# Side-chain changes in a minibinder against an NlpC/P60 family protein

The binder covered a surface of strands, loops and a short helical stretch on an NlpC/P60 family protein from Selenomonadales. All structures and binding outcomes below were computed, and none was measured.

Target sequence: MTDKEKLEREAIIKEALTWQKTPYHCGGRIKGAGTDCGLFILQVFENVGLLPHIEIPTYPIDIAANCATPMYLNKIKEYCHEVNREPLVGDIIVYKMKGSLVPHHAALCCDKEFIIHSHVKTGVTLSNRKGFKPFEVGIYSFDGWND

Starting 77-residue minibinder: MKTAETQIVSVEIEDGYALFLLQLRNPGDPEDSALGVLYPIPASDPIAKQLAEAIRKKERVLLELDDDGGIEAVRPA

Co-folded model of the target and the binder:
Amino acid sequence: MTDKEKLEREAIIKEALTWQKTPYHCGGRIKGAGTDCGLFILQVFENVGLLPHIEIPTYPIDIAANCATPMYLNKIKEYCHEVNREPLVGDIIVYKMKGSLVPHHAALCCDKEFIIHSHVKTGVTLSNRKGFKPFEVGIYSFDGWND
Amino acid sequence: MKTAETQIVSVEIEDGYALFLLQLRNPGDPEDSALGVLYPIPASDPIAKQLAEAIRKKERVLLELDDDGGIEAVRPA
């Protein structure tokens, strides 16, 4: 890992932590006011300058489950590549939680203990990574990183 | 190996898991230093039962945590 990549990964998490307690709002991407699981991650990457501003189509009003579904996954795959290793700082972990209000979900890896994500019940919060591991279906790294 | 005092803020049951929102702090630290952390724990796990009982009784508990922040034990505060 280059020094530039390490600093960029750390900048992602530093920015994400400033979003804590932002409430959950489907389609939101405003720190302190509201965000959802996918737009949270996208806006963090934009704010640190790793991605430009990317418009996402307006969601239908009944779409809390769709906020985490194929639209977000397809957008993640456009700018990130799947990796077959343990997640590094700033990697995106994708989850599938059957029976959940948000069956597809994504988080940023902070370290061995924590992920950070916008959860429908809590808004932006830290979570125990070990506890979420059974739901893990993929790990994605930003295409600008060589890993 | 680490001990944290916690107040359980909420619990939700999803897909055979309980999602506990915990306010974690070192024992003796100020209330406003607490860190909110979401914990998914299998609903069948005795730890989930202990935490659900604590929230029902509105009791604080002490947690023993491993190196990854996983909960190994729940004890009276």

The binder's third strand paired with the target through backbone hydrogen bonds from L38 to target L126 and N128. Each mutant was made from, and compared with, the reference, meaning the best design so far. Residues are the binder's unless assigned to the target.

## 1. Mutant 1

E14->L/L38->M left predicted binding about the same. M38 preserved the strand pairing and packed against target H119, S127 and F132, exchanging target T125 for T122. L14 gained contact with target M97, G99 and S100, without net benefit.

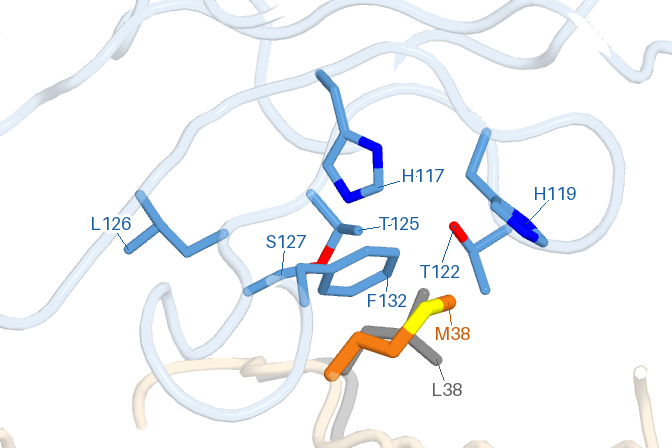
L38->M near target H119, S127 and F132, with the old side chain gray, the new one orange and target residues blue. These views use one predicted model apiece and draw its polar contacts as dashes; the text counts only contacts that most of the models share.

## 2. Mutant 2

Y17->F/L21->I/V37->T/L38->F was a far poorer predicted binder. It could not be placed reliably on the target. A polar threonine and a rigid ring on the pairing strand may have fitted badly, but no contacts were available to check this.

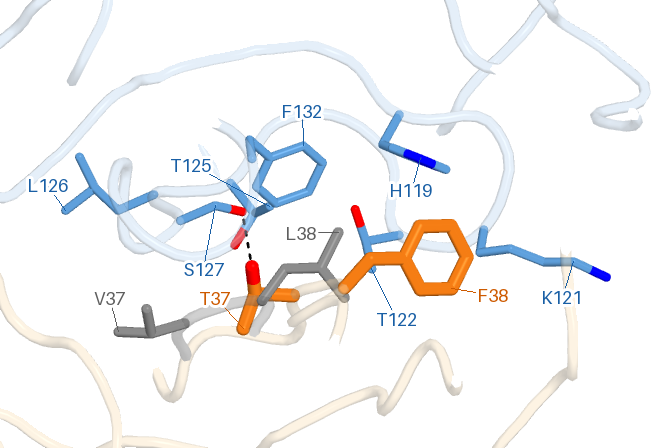
L38->F and V37->T near target H119, L126, S127 and F132.

## 3. Mutant 3

E14->D/P40->F/D67->E/P76->R was expected to reduce affinity. D14 hydrogen-bonded to target S100, and F40 reached beyond target G131 and F132 to M97 and F135. However, L38 lost target F132, suggesting that the ring disturbed neighboring packing.

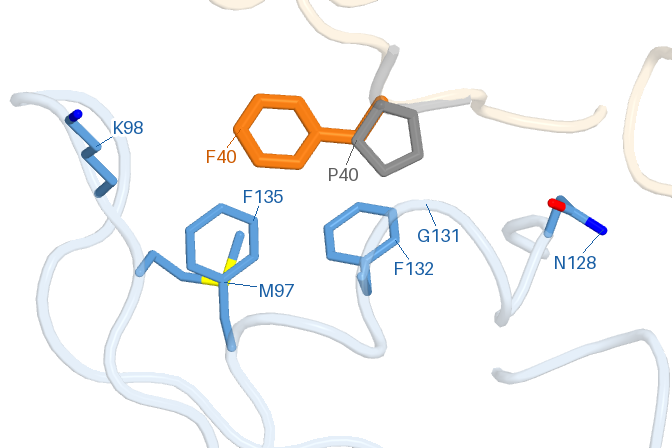
P40->F near target M97, G131, F132 and F135.

## 4. Mutant 4

E12->D/D68->E was expected to enhance affinity and became the reference. Loop residue 68 kept its hydrogen bond to target N128 and added a salt bridge to target K130, plausibly through glutamate's longer reach. That may have outweighed the loss of the bridge from position 12 to target K121, though neither change was tested alone.

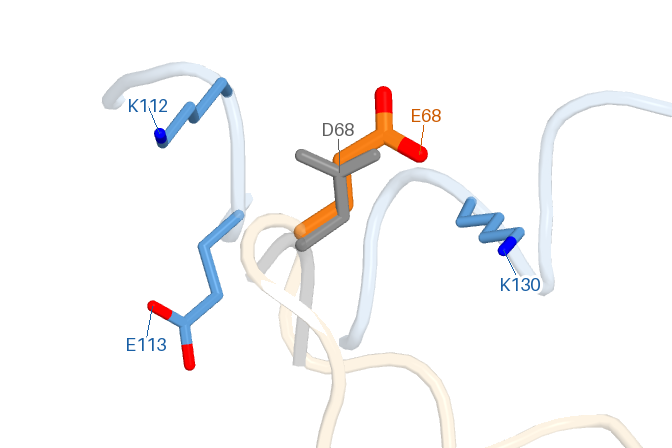
D68->E near target K112, E113 and K130.

## 5. Mutant 5

With E14->D/E68->P, predicted binding was weaker. Position 14 remained peripheral. P68 retained the backbone hydrogen bond to target N128 but had no charge to offer target K130, the likelier source of the decline.

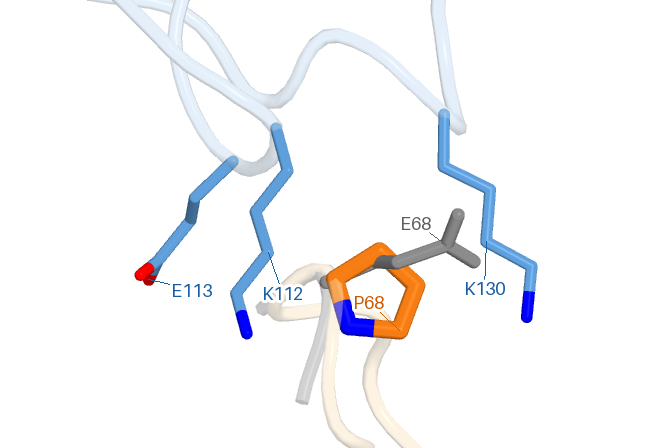
E68->P near target K112, E113 and K130.

## 6. Mutant 6

D15->Y/V37->W/P40->F/D67->E was expected to reduce affinity sharply. No dependable binding arrangement emerged. The added rings may have crowded the interface, particularly where the compact V37 had lain against target F114, S127 and N128.

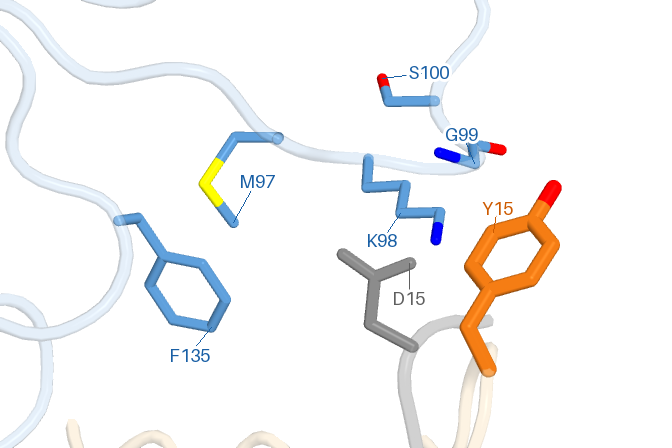
D15->Y near target M97, K98, G99 and S100, with the mutant laid onto the earlier design's pose.

## 7. Mutant 7

Predicted binding was much weaker for D15->H/V37->L. H15 lay against target G99 rather than K98, while L37 kept target F114 but traded S127 and N128 for L126. L38 also lost target S127 and E68 its salt bridge, suggesting a disturbance beyond the changed positions.

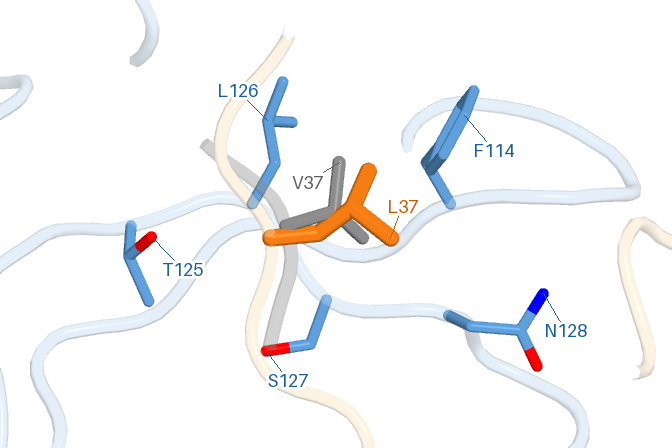
V37->L near target F114, L126, S127 and N128.

## 8. Mutant 8

L21->V/P40->F gave a poorer predicted binder. Position 21 stayed marginal. As in mutant 3, F40 reached target M97 and F135 while L38 lost target F132. The contacts from D15 to target K98 and V37 to target N128 also disappeared.

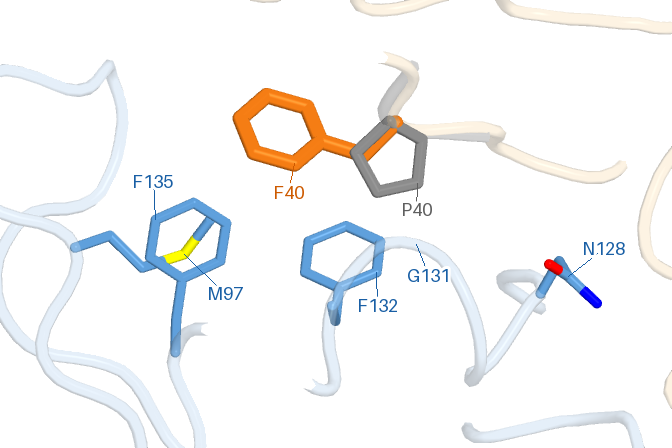
P40->F near target M97, F132 and F135.

## 9. Mutant 9

For E14->R/L19->A/Y39->H/E68->D, a large reduction in affinity was expected. The binder sat differently: R14 met target P134 and F135, A19 met M97 and F135, H39 met S127 and F132, and D68 hydrogen-bonded to target T125. This rearrangement obscured the role of each change.

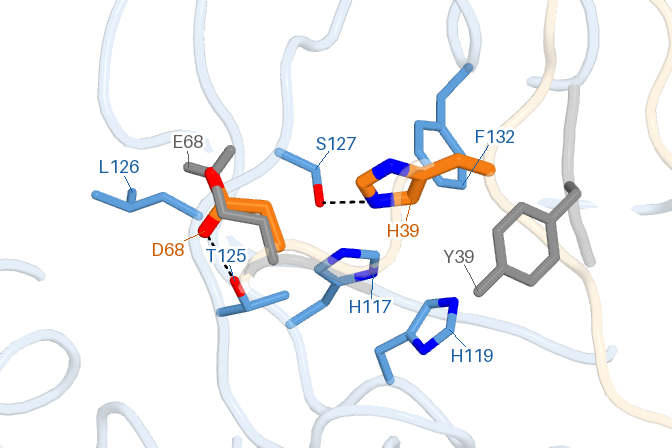
E68->D and Y39->H near target T125, S127 and F132, with the old binder laid onto the new pose.

## 10. Mutant 10

I13->E/G36->P had little effect on predicted affinity. Position 13 stayed clear of the target, and P36, like the glycine, only grazed target T125 and L126. Elsewhere, K2 lost its salt bridge to target E113 while V9 gained contact with target K121 and T122.

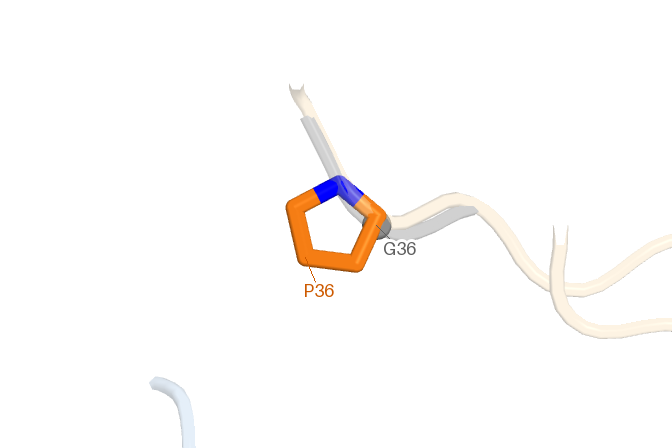
G36->P, with no target residue close enough to be drawn.

## 11. Mutant 11

K2->R/L19->F/D66->E/G70->A was a better predicted binder and became the reference. On the second strand, L19 had only brushed target H119, whereas F19 packed against target M97, F132 and F135. An aromatic ring suits such a nonpolar cluster, making it a plausible but unproven source of the gain.

R2 maintained the salt bridge to target E113, E66 gave up the one to target K130, and A70 remained peripheral. Y17 gained contact with target P134.

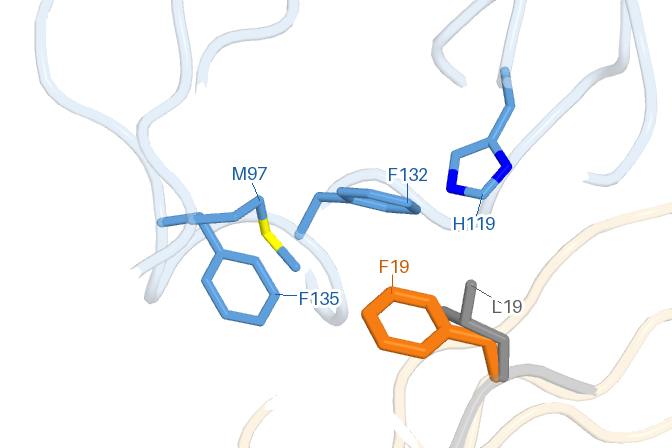
L19->F near target M97, H119, F132 and F135.

## 12. Mutant 12

R2->K/Q7->A/L35->R/P40->F made predicted binding far weaker. K2 still paired with target E113, but R35 left target L126 for F114. F40 reached target M97 and F135 while F19 lost both, suggesting that the rings competed for one patch.

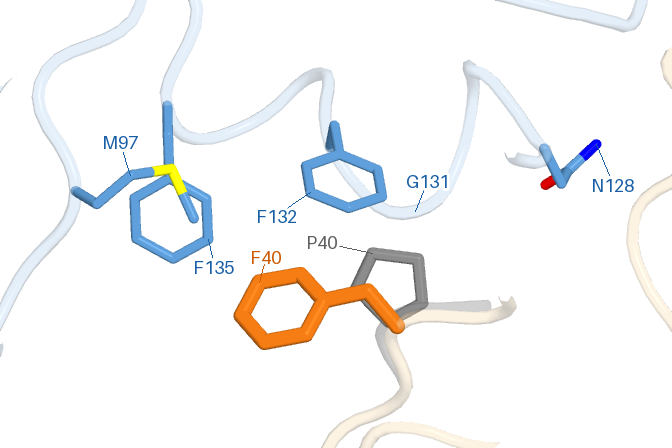
P40->F near target M97, F132 and F135.

## 13. Mutant 13

G36->P/G69->S was expected to reduce affinity. P36 made a backbone hydrogen bond to target T125, and loop residue S69 hydrogen-bonded to target E113 and N128, but E68 lost target K130. Since P36 was tolerated in mutant 10, the serine was the likelier cause.

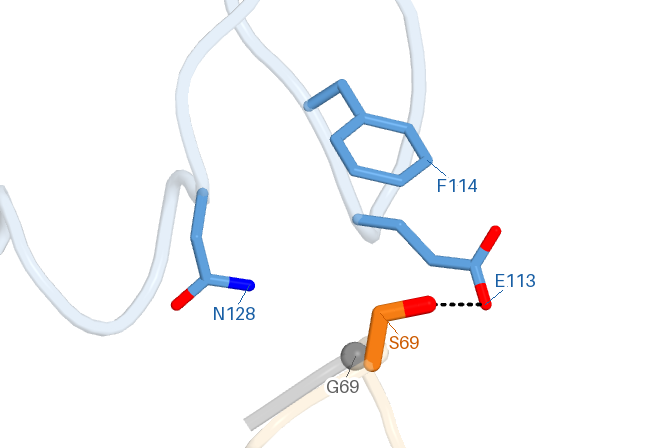
G69->S near target E113, F114 and N128.

## 14. Mutant 14

A much poorer predicted binder resulted from D12->E/L35->I/L38->A/E68->D. E12 and D68 made salt bridges to target K121 and K130, respectively, but I35 loosened its contact with target L126. A38 kept the strand pairing yet lost target H119 and F132, suggesting that backbone bonds needed side-chain support.

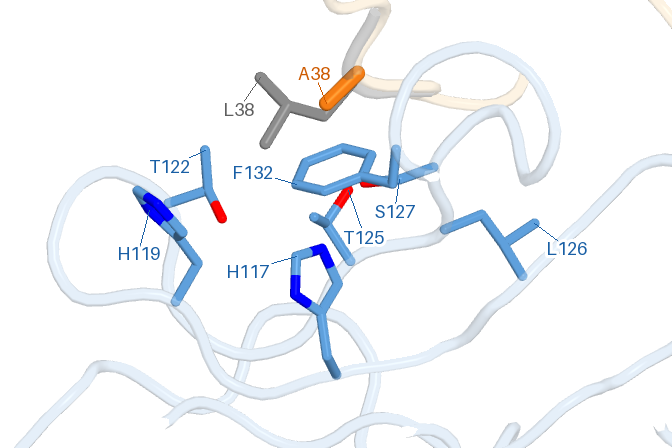
L38->A near target H119, S127 and F132.

## 15. Mutant 15

Predicted binding weakened with R2->K/D15->E/L21->K/Y39->F. K2 and F39 kept their partners, target E113 and N128. E15 moved from target K98 to G99, K21 drew back from target T122, and E68 packed less against target K130. No single loss clearly explained the result.

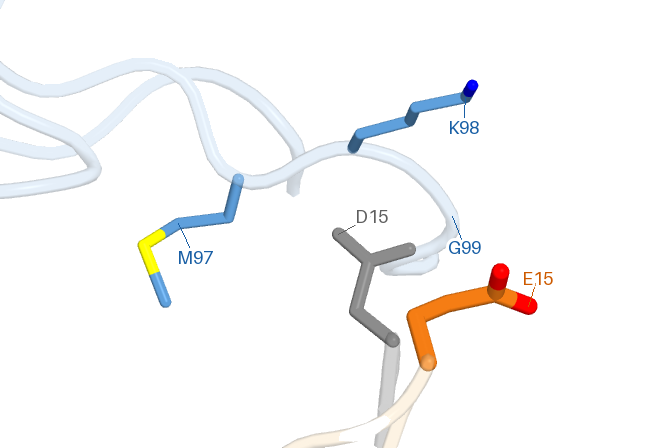
D15->E near target M97, K98 and G99.

## 16. Mutant 16

F19->M/G36->L/L38->H/D67->W was expected to reduce affinity greatly. M19 kept target F132 but lost M97 and F135. H38 retained the leucine's contacts, though its polar ring may have suited them less. New contacts from L36 to target T125 and W67 to target K112 did not compensate.

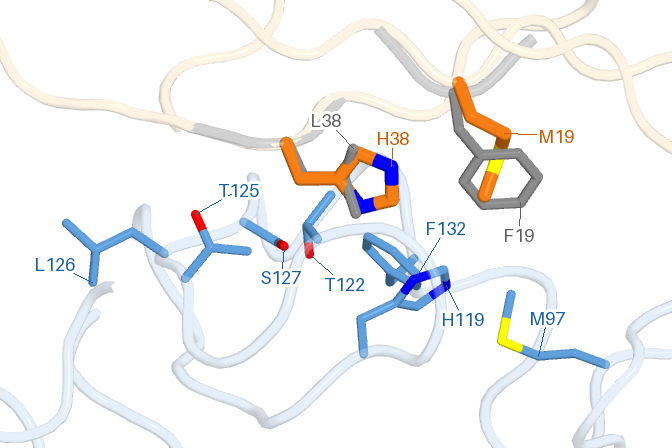
L38->H and F19->M near target M97, H119, F132 and F135.

## 17. Mutant 17

D15->Y/F19->M/P40->A/A70->G was a far poorer predicted binder. Y15 exchanged target K98 for M97, G99 and S100. M19 again held only target F132, A40 lost target G131, and Y17 lost target P134. Thinner packing along the target's helical stretch may have contributed.

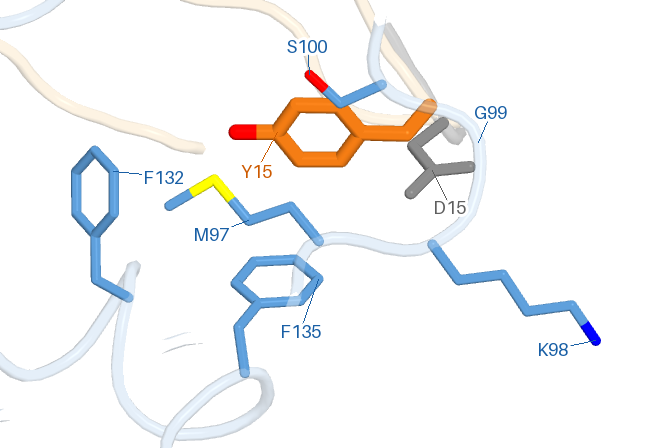
D15->Y near target M97, K98, G99 and S100.

## 18. Mutant 18

After N26->G/E66->D, predicted affinity was essentially unchanged. Position 26 lay outside the interface. D66 restored its salt bridge to target K130 without evident benefit, perhaps because E68 already engaged that lysine.

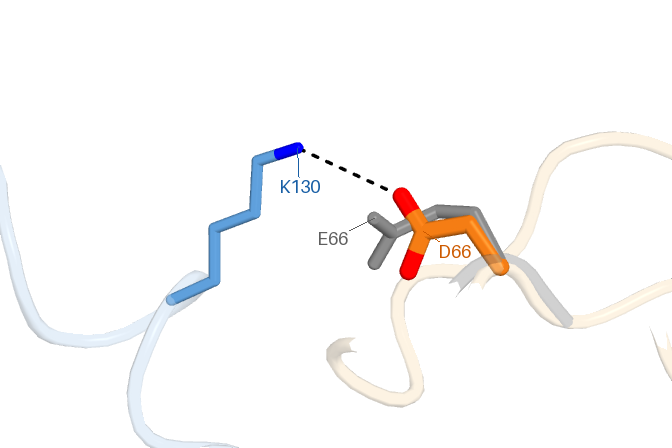
E66->D near target K130.

## 19. Mutant 19

D29->E/G36->P was a comparable predicted binder. Position 29 made no lasting contact, and the backbone hydrogen bond from P36 to target T125 brought no clear advantage.

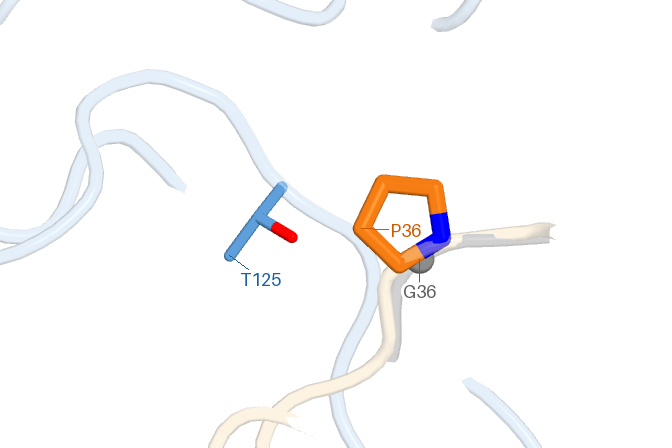
G36->P near target T125.

## Final design

Mutant 11 was best overall, carrying K2->R/E12->D/L19->F/D66->E/D68->E/G70->A relative to the start. It was a far better predicted binder than the starting design, with a confidently modelled interface.

Final sequence: MRTAETQIVSVDIEDGYAFFLLQLRNPGDPEDSALGVLYPIPASDPIAKQLAEAIRKKERVLLELEDEGAIEAVRPA

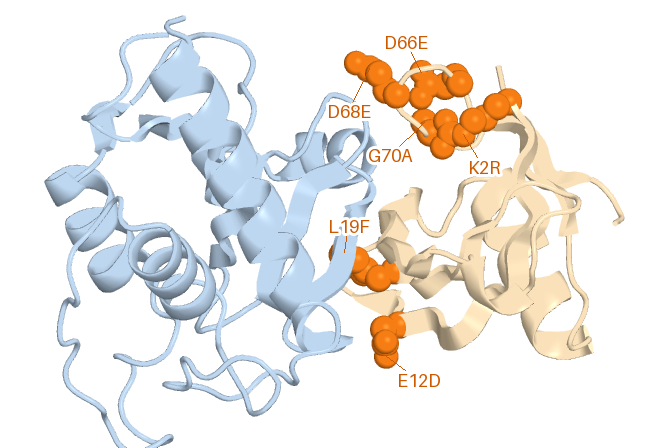
The final complex, with the target pale blue, the binder pale orange and side chains differing from the start shown as orange spheres.

## What the predictions favored

The predictions favored a strand paired with target L126 and N128, with a medium-sized nonpolar side chain at position 38, leucine or methionine, against target H119, S127 and F132. L35, a compact V37 and Y39 supported this strand. Against the target's M97, F132 and F135 cluster, they favored phenylalanine at 19, flanked by Y17 and P40.

At the edges, the preferred arrangement placed glutamate at 68 against target K130, aspartate at 15 beside target K98 and a basic residue at 2 opposite target E113. Position 36 tolerated proline, and 66 accepted either acidic residue.

Because changes came in groups, these preferences remained inferences. They argued against phenylalanine at 40, larger or polar residues at 37, alanine or rings at 38, methionine at 19, and loop changes that separated E68 from target K130. Added contacts often failed to help when existing ones were displaced.